# Reshaping a nanobody against a bacterial sulfurtransferase

The target, a bacterial sulfurtransferase: MSDTMTPEELEQKLKGGNPPQVLDVRRKTDRESDPAMIPGAEWKDPEQVGEWGAALGSREVVVYCARGGSVSRSVQENLRQKNIDAKFIEGGLEAWKRSGRSVEKP

The starting binder, a nanobody: QVQLVESGGGLVRPGGSLRLSCAASGSISSFDSMGWYRQAPGKQRELVARIFDDGSTLYADSVKGRFTISRDNAKNAVYLQMNSLKPEDTAVYYCNAERESSSYTEYWGQGTQVTVSS

Predicted complex (target, then binder):
Amino acid sequence: MSDTMTPEELEQKLKGGNPPQVLDVRRKTDRESDPAMIPGAEWKDPEQVGEWGAALGSREVVVYCARGGSVSRSVQENLRQKNIDAKFIEGGLEAWKRSGRSVEKP
Amino acid sequence: QVQLVESGGGLVRPGGSLRLSCAASGSISSFDSMGWYRQAPGKQRELVARIFDDGSTLYADSVKGRFTISRDNAKNAVYLQMNSLKPEDTAVYYCNAERESSSYTEYWGQGTQVTVSS
């Protein structure tokens, strides 16, 4: 099973009949420097993944951070230990924006 | 040419403490994050704790409140203070470091054994 998906794959899933829950897991400092978010995303503090991860429902989960690096991977690994099949976006928010896809400001 | 060297493992009784250390050999400026993984016999390697360059941390649920990760940026070193140890913490512990400047690069240590047994 893949641990990642591309921005294109996420966009296609968002158009489908059962879109995933998109979670922005950027550290607070990264959010403050660039407040833009993938449309419909909800921010979750990555330091608190143990708490909010336990409260996630059965909906498919996709997480992202700024560049798709260790923050996203570490969050995904924590969620996997809870038997949540989460994926993270390859290249994170940077890749989403570079592909020309739109963002929301909070 | 980056090598991560772990130390501080050993045998300890339940309820005891150990402090693991990991330092990079050679001259490098910094890592974007450093962390600890562990692998018990017959199990997959799992993330224990990670610390990022801004000081934020991420812990496995099973160790949160008992283990504390810290780093010394001047020494390119990461530490894991392990308190209230349990037999299920028995594993080989691996240091990990990441650099993501121009391209993503990951480094692993050789591992240090931690055994918690009466």

The site combines target loop residues, including R27, E47 and R67, with a largely helical stretch from S70 to K82. The nanobody meets it with its three binding loops (CDR1, CDR2 and CDR3) and part of its framework. Numbering runs sequentially along each chain, not by an antibody scheme.

All structures and binding changes here are computed, not measured in the lab. Each design is built on the best one so far, called the parent, and compared with it.

## 1. E100→S

Binder E100, in CDR3, forms a salt bridge with target R67. In which direction does E100→S push binding?

Sharply downward, by prediction, so the parent stays. No reliable pose emerges. Serine may lack the reach or charge this spot needs.

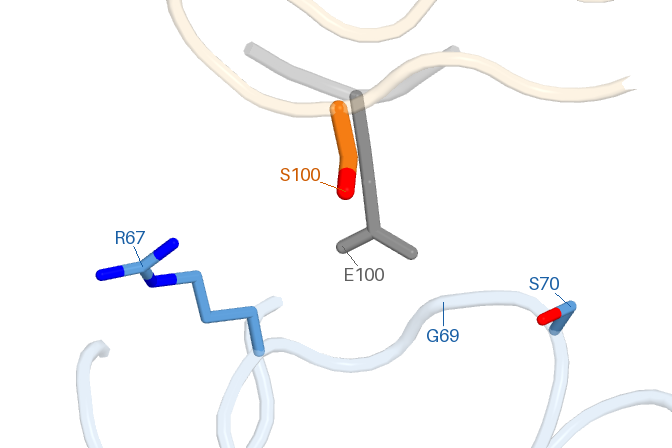
E100→S near target R67, G69 and S70, with the old side chain gray, the new one orange and target residues blue. Each close-up shows one of several predicted models, with close polar atoms joined by dashes; a bond that most other predictions lack is treated as absent in the text.

## 2. F52→I + D54→S

In CDR2, F52 rests against target R27, S70 and V71, while D54 pairs with target R27 and hydrogen-bonds to T29. Is my colleague right that F52→I + D54→S binds more poorly than the parent?

Yes, predicted binding is far weaker, and the pair is dropped. The complex cannot be placed with confidence. Losing the ring, the charge or both could be responsible.

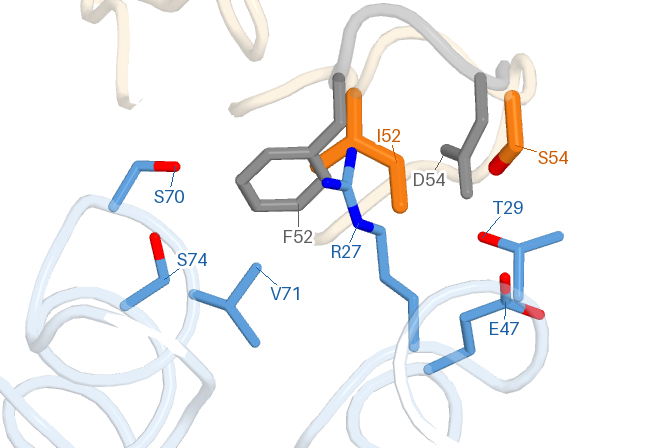
F52→I + D54→S with target R27, T29, S70 and V71.

## 3. L58→I

L58, in CDR2, lies against target V49, S74 and V75. Should I worry that L58→I might wreck binding?

No, it is predicted to enhance binding greatly, and this becomes the parent. I58 contacts target P46 and S74, and binder L47 gains contact with target E77. Isoleucine branches closer to the backbone, which may seat this face more snugly.

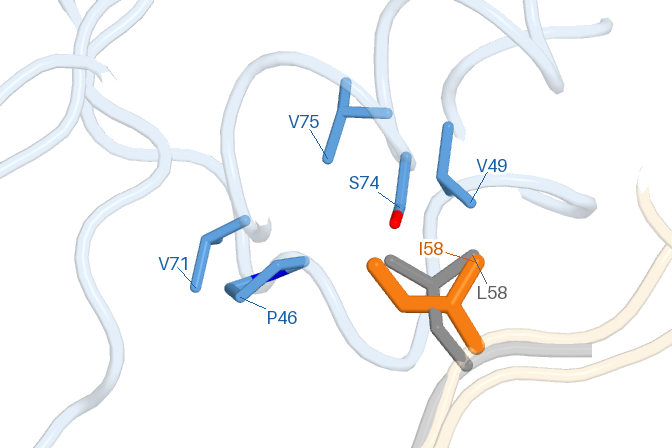
L58→I among target P46, V49, S74 and V75.

## 4. F52→L + T57→G

F52 touches target R27, S70 and V71, and T57, also in CDR2, hydrogen-bonds through its backbone to target E47. Which way does F52→L + T57→G move binding?

Far downward in the prediction, so neither is kept. There is no trustworthy pose to inspect. Leucine offers less surface and glycine may loosen the loop, but this design cannot separate the effects.

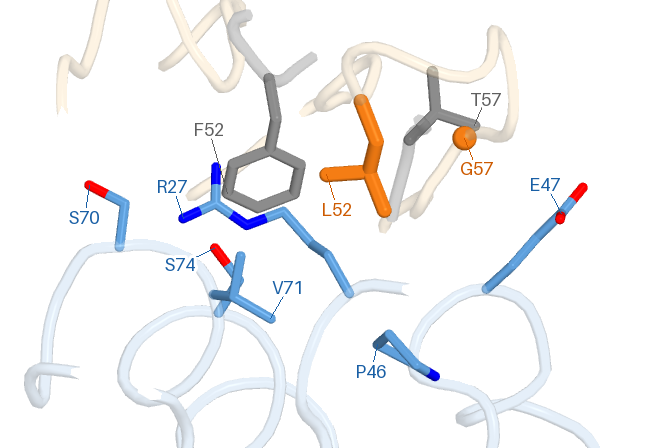
F52→L + T57→G with target R27, E47, S70 and V71.

## 5. S33→D

S33, in CDR1, hydrogen-bonds to target S70. Is it true, as my colleague thinks, that S33→D weakens binding?

Yes, the prediction agrees, and the parent stands. D33 keeps that bond, but binder R50 now sits near the similarly positive target R73, and binder Y104 stops resting against R73. The added charge may disturb its neighbors.

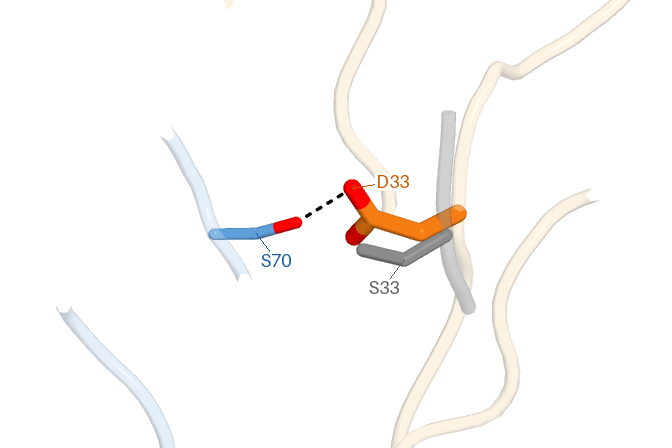
S33→D beside target S70.

## 6. S56→L + Y104→I

S56, in CDR2, touches target E47, while Y104, in CDR3, leans on and hydrogen-bonds to target R73. Need I fear for binding with S56→L + Y104→I?

No, predicted binding is about the same, and the parent is retained. L56 only grazes target R27, P46 and E47, and I104 skims target R67 to G69. Binder T57 and E98 gain hydrogen bonds while K64 loses one, so the changes may cancel.

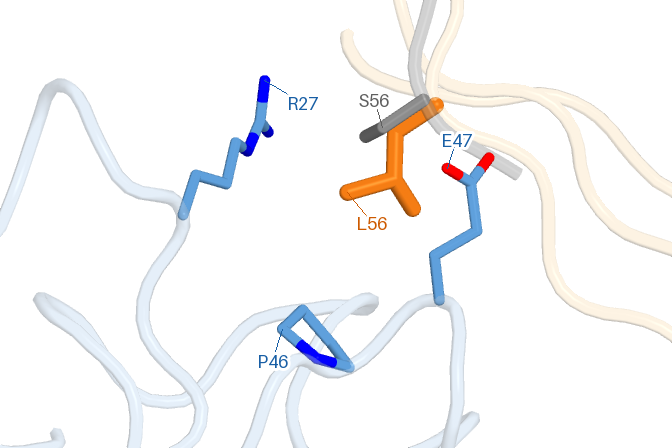
S56→L near target R27, P46 and E47.

## 7. D53→I + E100→D

D53, in CDR2, forms a salt bridge with target R27, and E100 now lies against target G69. Where does D53→I + E100→D send binding?

Steeply downward, as modelled, and both are discarded. The nanobody adopts a different pose, where I53 has no lasting contact and D100 just brushes target S70 and V71. The lost bridge, the shorter acid or both may be to blame.

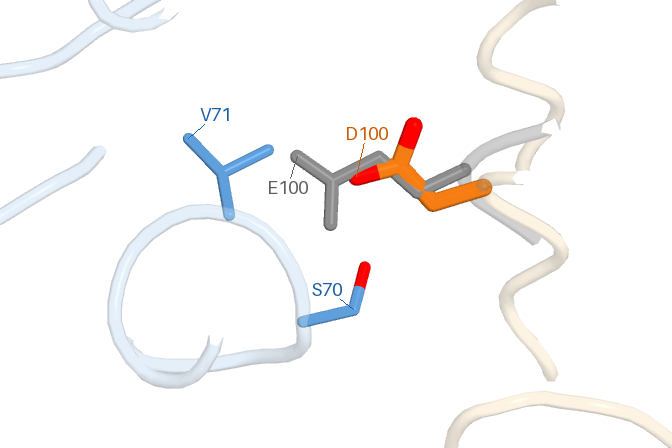
E100→D near target S70 and V71, with the old binder laid onto the new pose.

## 8. S102→R

S102, in CDR3, makes no consistent contact with the target. My colleague expects S102→R to bind more poorly; do you agree?

No, computed binding is comparable, and the parent is unchanged. Arginine finds no steady partner either, which probably explains the indifference.

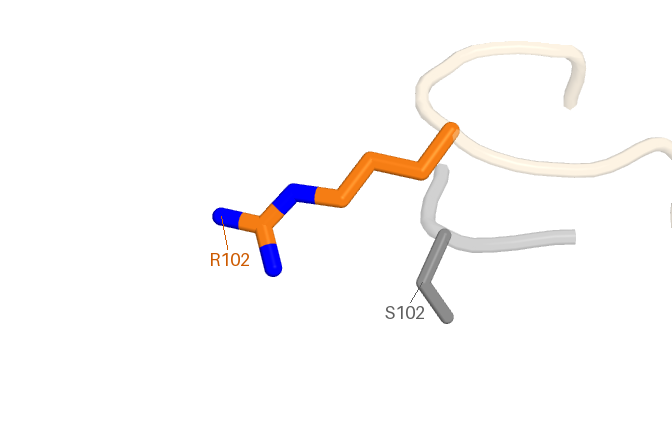
S102→R, with no target residue close enough to draw.

## 9. S33→H + D54→E

S33 hydrogen-bonds to target S70, and D54 lies along target R27 in a salt bridge. I'm worried S33→H + D54→E might ruin binding. Should I be?

Yes, binding is predicted to worsen greatly, so the pair is set aside. No dependable pose is found. Histidine might crowd target S70, though this design alone cannot assign blame.

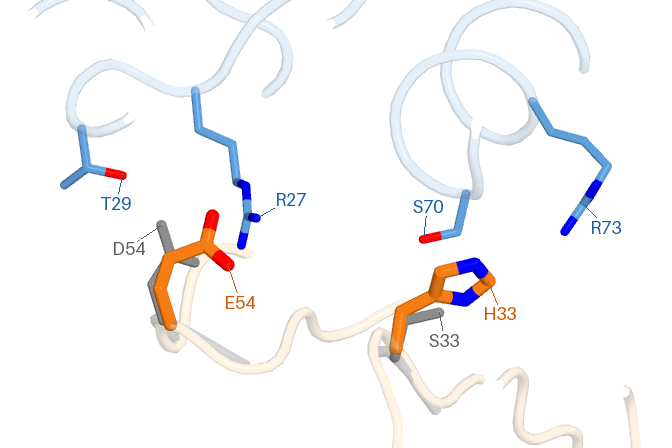
S33→H + D54→E laid onto the earlier design's pose, with target R27, T29, S70 and R73.

## 10. D54→E + S102→R

D54 pairs with target R27, while S102 has no regular partner. In which direction does D54→E + S102→R push binding?

Upward, by prediction, and both enter the parent. E54 keeps the contact and salt bridge with R27, R102 stays unengaged, and binder T57 gains a hydrogen bond to target E47. Since S102→R alone changes little, the longer acid probably earns the credit, perhaps by reaching R27 more comfortably. That also casts suspicion on histidine in design 9.

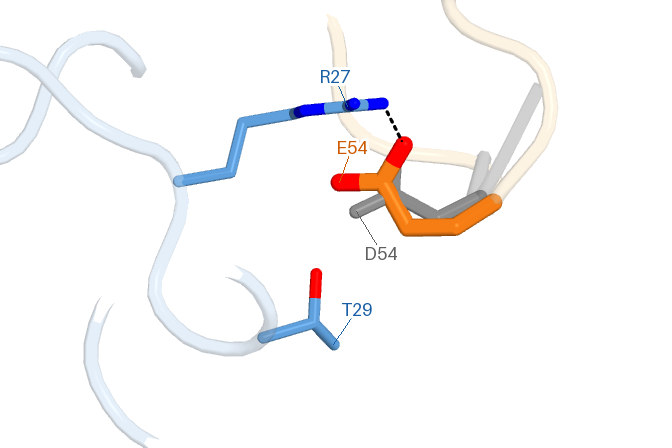
D54→E beside target R27 and T29.

## 11. F52→L

The ring of F52 still spans target R27, S70 and V71. Is my colleague correct that F52→L alone binds worse than the parent?

Yes, far worse in the prediction, so phenylalanine stays. L52 reaches R27 and V71 but not S70, and binder T57 loses its new bond to target E47. Leucine seems too small to fill a space that suits a broad ring.

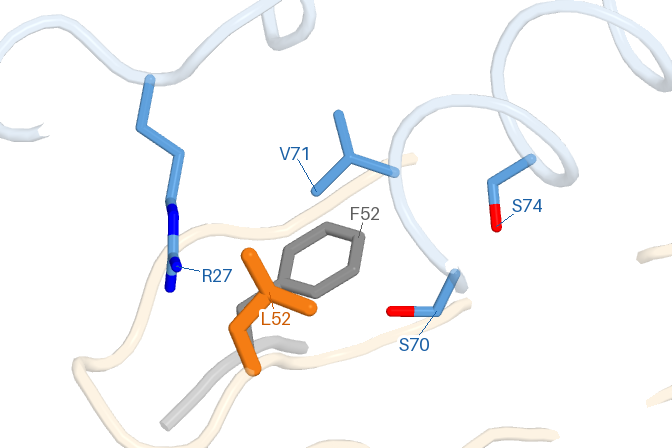
F52→L among target R27, S70, V71 and S74.

## 12. R50→N

R50, in CDR2, hydrogen-bonds to target S74. Is there reason to worry that R50→N will spoil binding?

No, it seems to leave predicted binding alone, and it is not adopted. N50 makes the same bond, suggesting that a polar group suffices without the charge. Binder Q44 gains a hydrogen bond to target R80, while binder E98 trades one with target S70 for simple contact.

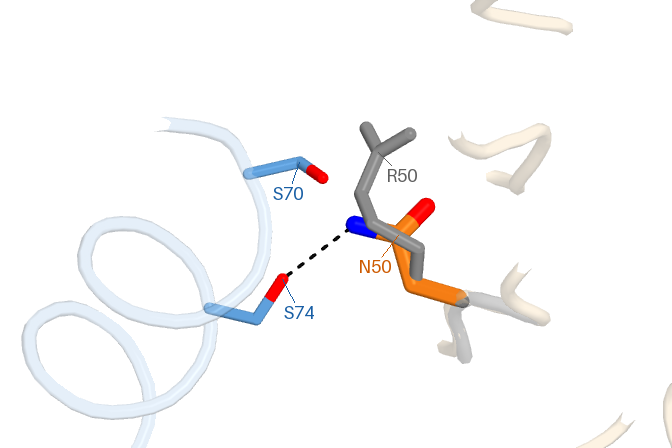
R50→N near target S70 and S74.

## 13. Y104→F

In this parent, Y104 only brushes target R73. Which way does Y104→F shift binding?

Upward, as computed, making this the parent. F104 settles against target R67, G68 and G69. Binder R50 and E98 gain contacts with target S70, while binder E100 loses its hold on G69 and S70. Shedding the hydroxyl may let the ring lie along the exposed backbone of the glycines.

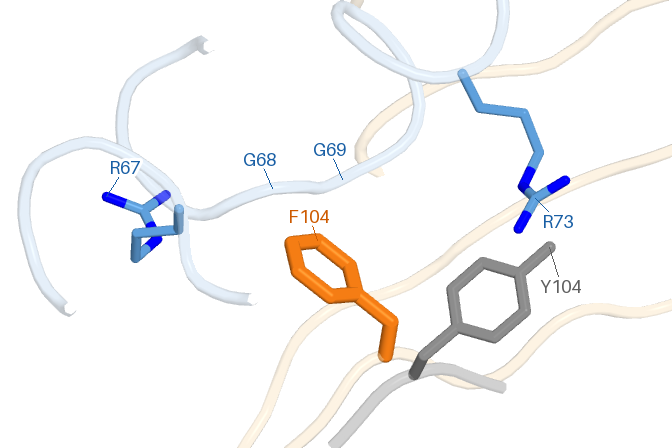
Y104→F with target R67, G68, G69 and R73.

## 14. F52→W + E98→I

F52 covers target R27, S70 and V71, and E98, in CDR3, touches and hydrogen-bonds to S70. My colleague thinks F52→W + E98→I binds more poorly. What is your opinion?

It is predicted to bind more strongly, and both are carried forward. W52 keeps the old contacts, adds target S74 and hydrogen-bonds to S70, which I98 still touches. Binder E100 leaves target R67 to bond with S70, and binder Y37 gains a hydrogen bond to target R73. A larger ring with a hydrogen-bond donor plausibly helps, but neither replacement is tested alone.

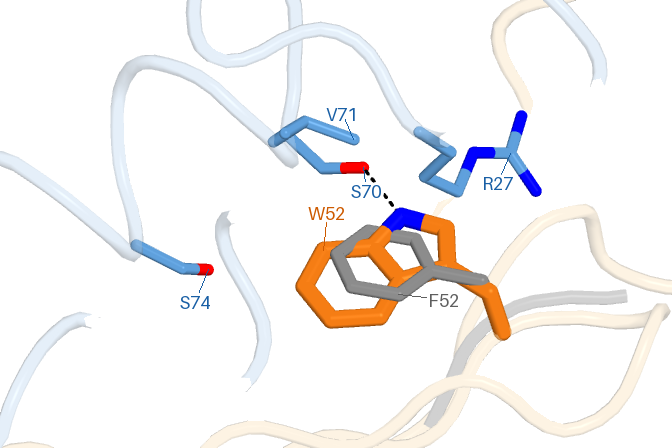
F52→W among target R27, S70, V71 and S74.

## 15. E54→W + S56→D

E54 forms a salt bridge with target R27, and S56 sits against target R27 and E47. Should I be uneasy about what E54→W + S56→D does to binding?

Yes, a large loss is predicted, and the parent holds. No credible pose results. Tryptophan cannot form the salt bridge and aspartate may repel target E47, so either could contribute.

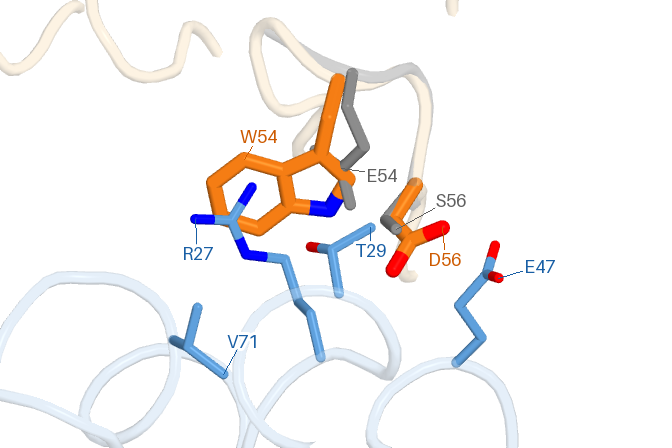
E54→W + S56→D laid onto the earlier design's pose, with target R27, T29, E47 and V71.

## 16. I58→Y

I58 nestles against target P46 and S74. Where does I58→Y take binding?

Far downward, by prediction, so isoleucine remains. Y58 instead touches target V49 and hydrogen-bonds to N78. Binder E100 and F104 gain contact with target G69, but binder Y37 loses its bond to target R73, and binder L47 parts from target E77 and Q81. The bulky ring may pry the framework off the helix.

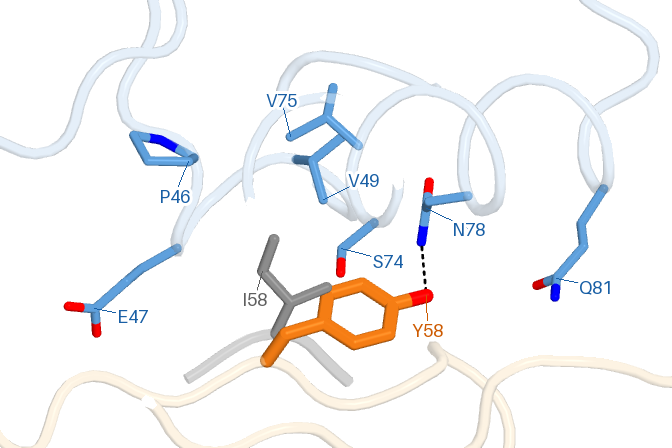
I58→Y among target P46, V49, S74, N78 and Q81.

## Which design comes out ahead?

Design 14 does, with predicted binding far better than the start. It carries F52→W + D54→E + L58→I + E98→I + S102→R + Y104→F.

Its sequence: QVQLVESGGGLVRPGGSLRLSCAASGSISSFDSMGWYRQAPGKQRELVARIWDEGSTIYADSVKGRFTISRDNAKNAVYLQMNSLKPEDTAVYYCNAIRESRSFTEYWGQGTQVTVSS

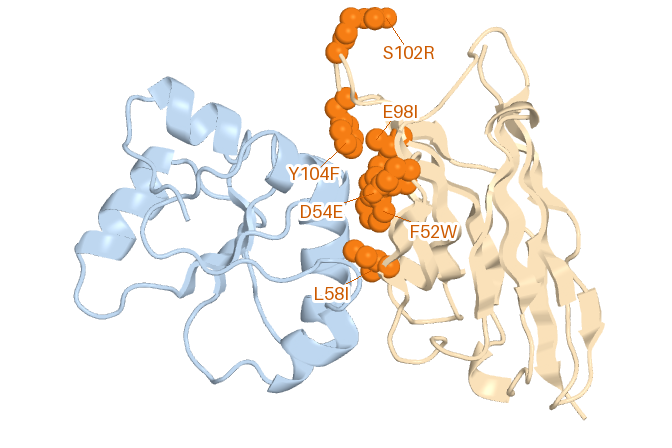
The whole final complex, with the target pale blue, the binder pale orange and side chains that differ from the start as orange spheres.

## What does this target want from a binder?

The predictions favor an interface centered on CDR2. Binder position 52 suits a large aromatic against target R27, S70 and V71. Acids at 53 and 54 pair with target R27, with glutamate apparently preferred at 54. At 58, isoleucine does far better than leucine or tyrosine.

Around target S70, the favored binder has a small serine at 33, isoleucine at 98 and glutamate at 100. Phenylalanine beats tyrosine at 104, although its loop contacts do not persist in the final model. Framework Y37, L47 and D61 hold the target helix but are never varied. Position 50 tolerates asparagine, and 102 appears to matter little.

The predictions argue against shrinking 52, putting a bulky ring at 58, or adding charge or, probably, bulk at 33. Every design that removes an acid from 53, 54 or 100, or shortens the one at 100, also fares far worse, though most of these carry a second replacement that may share the blame.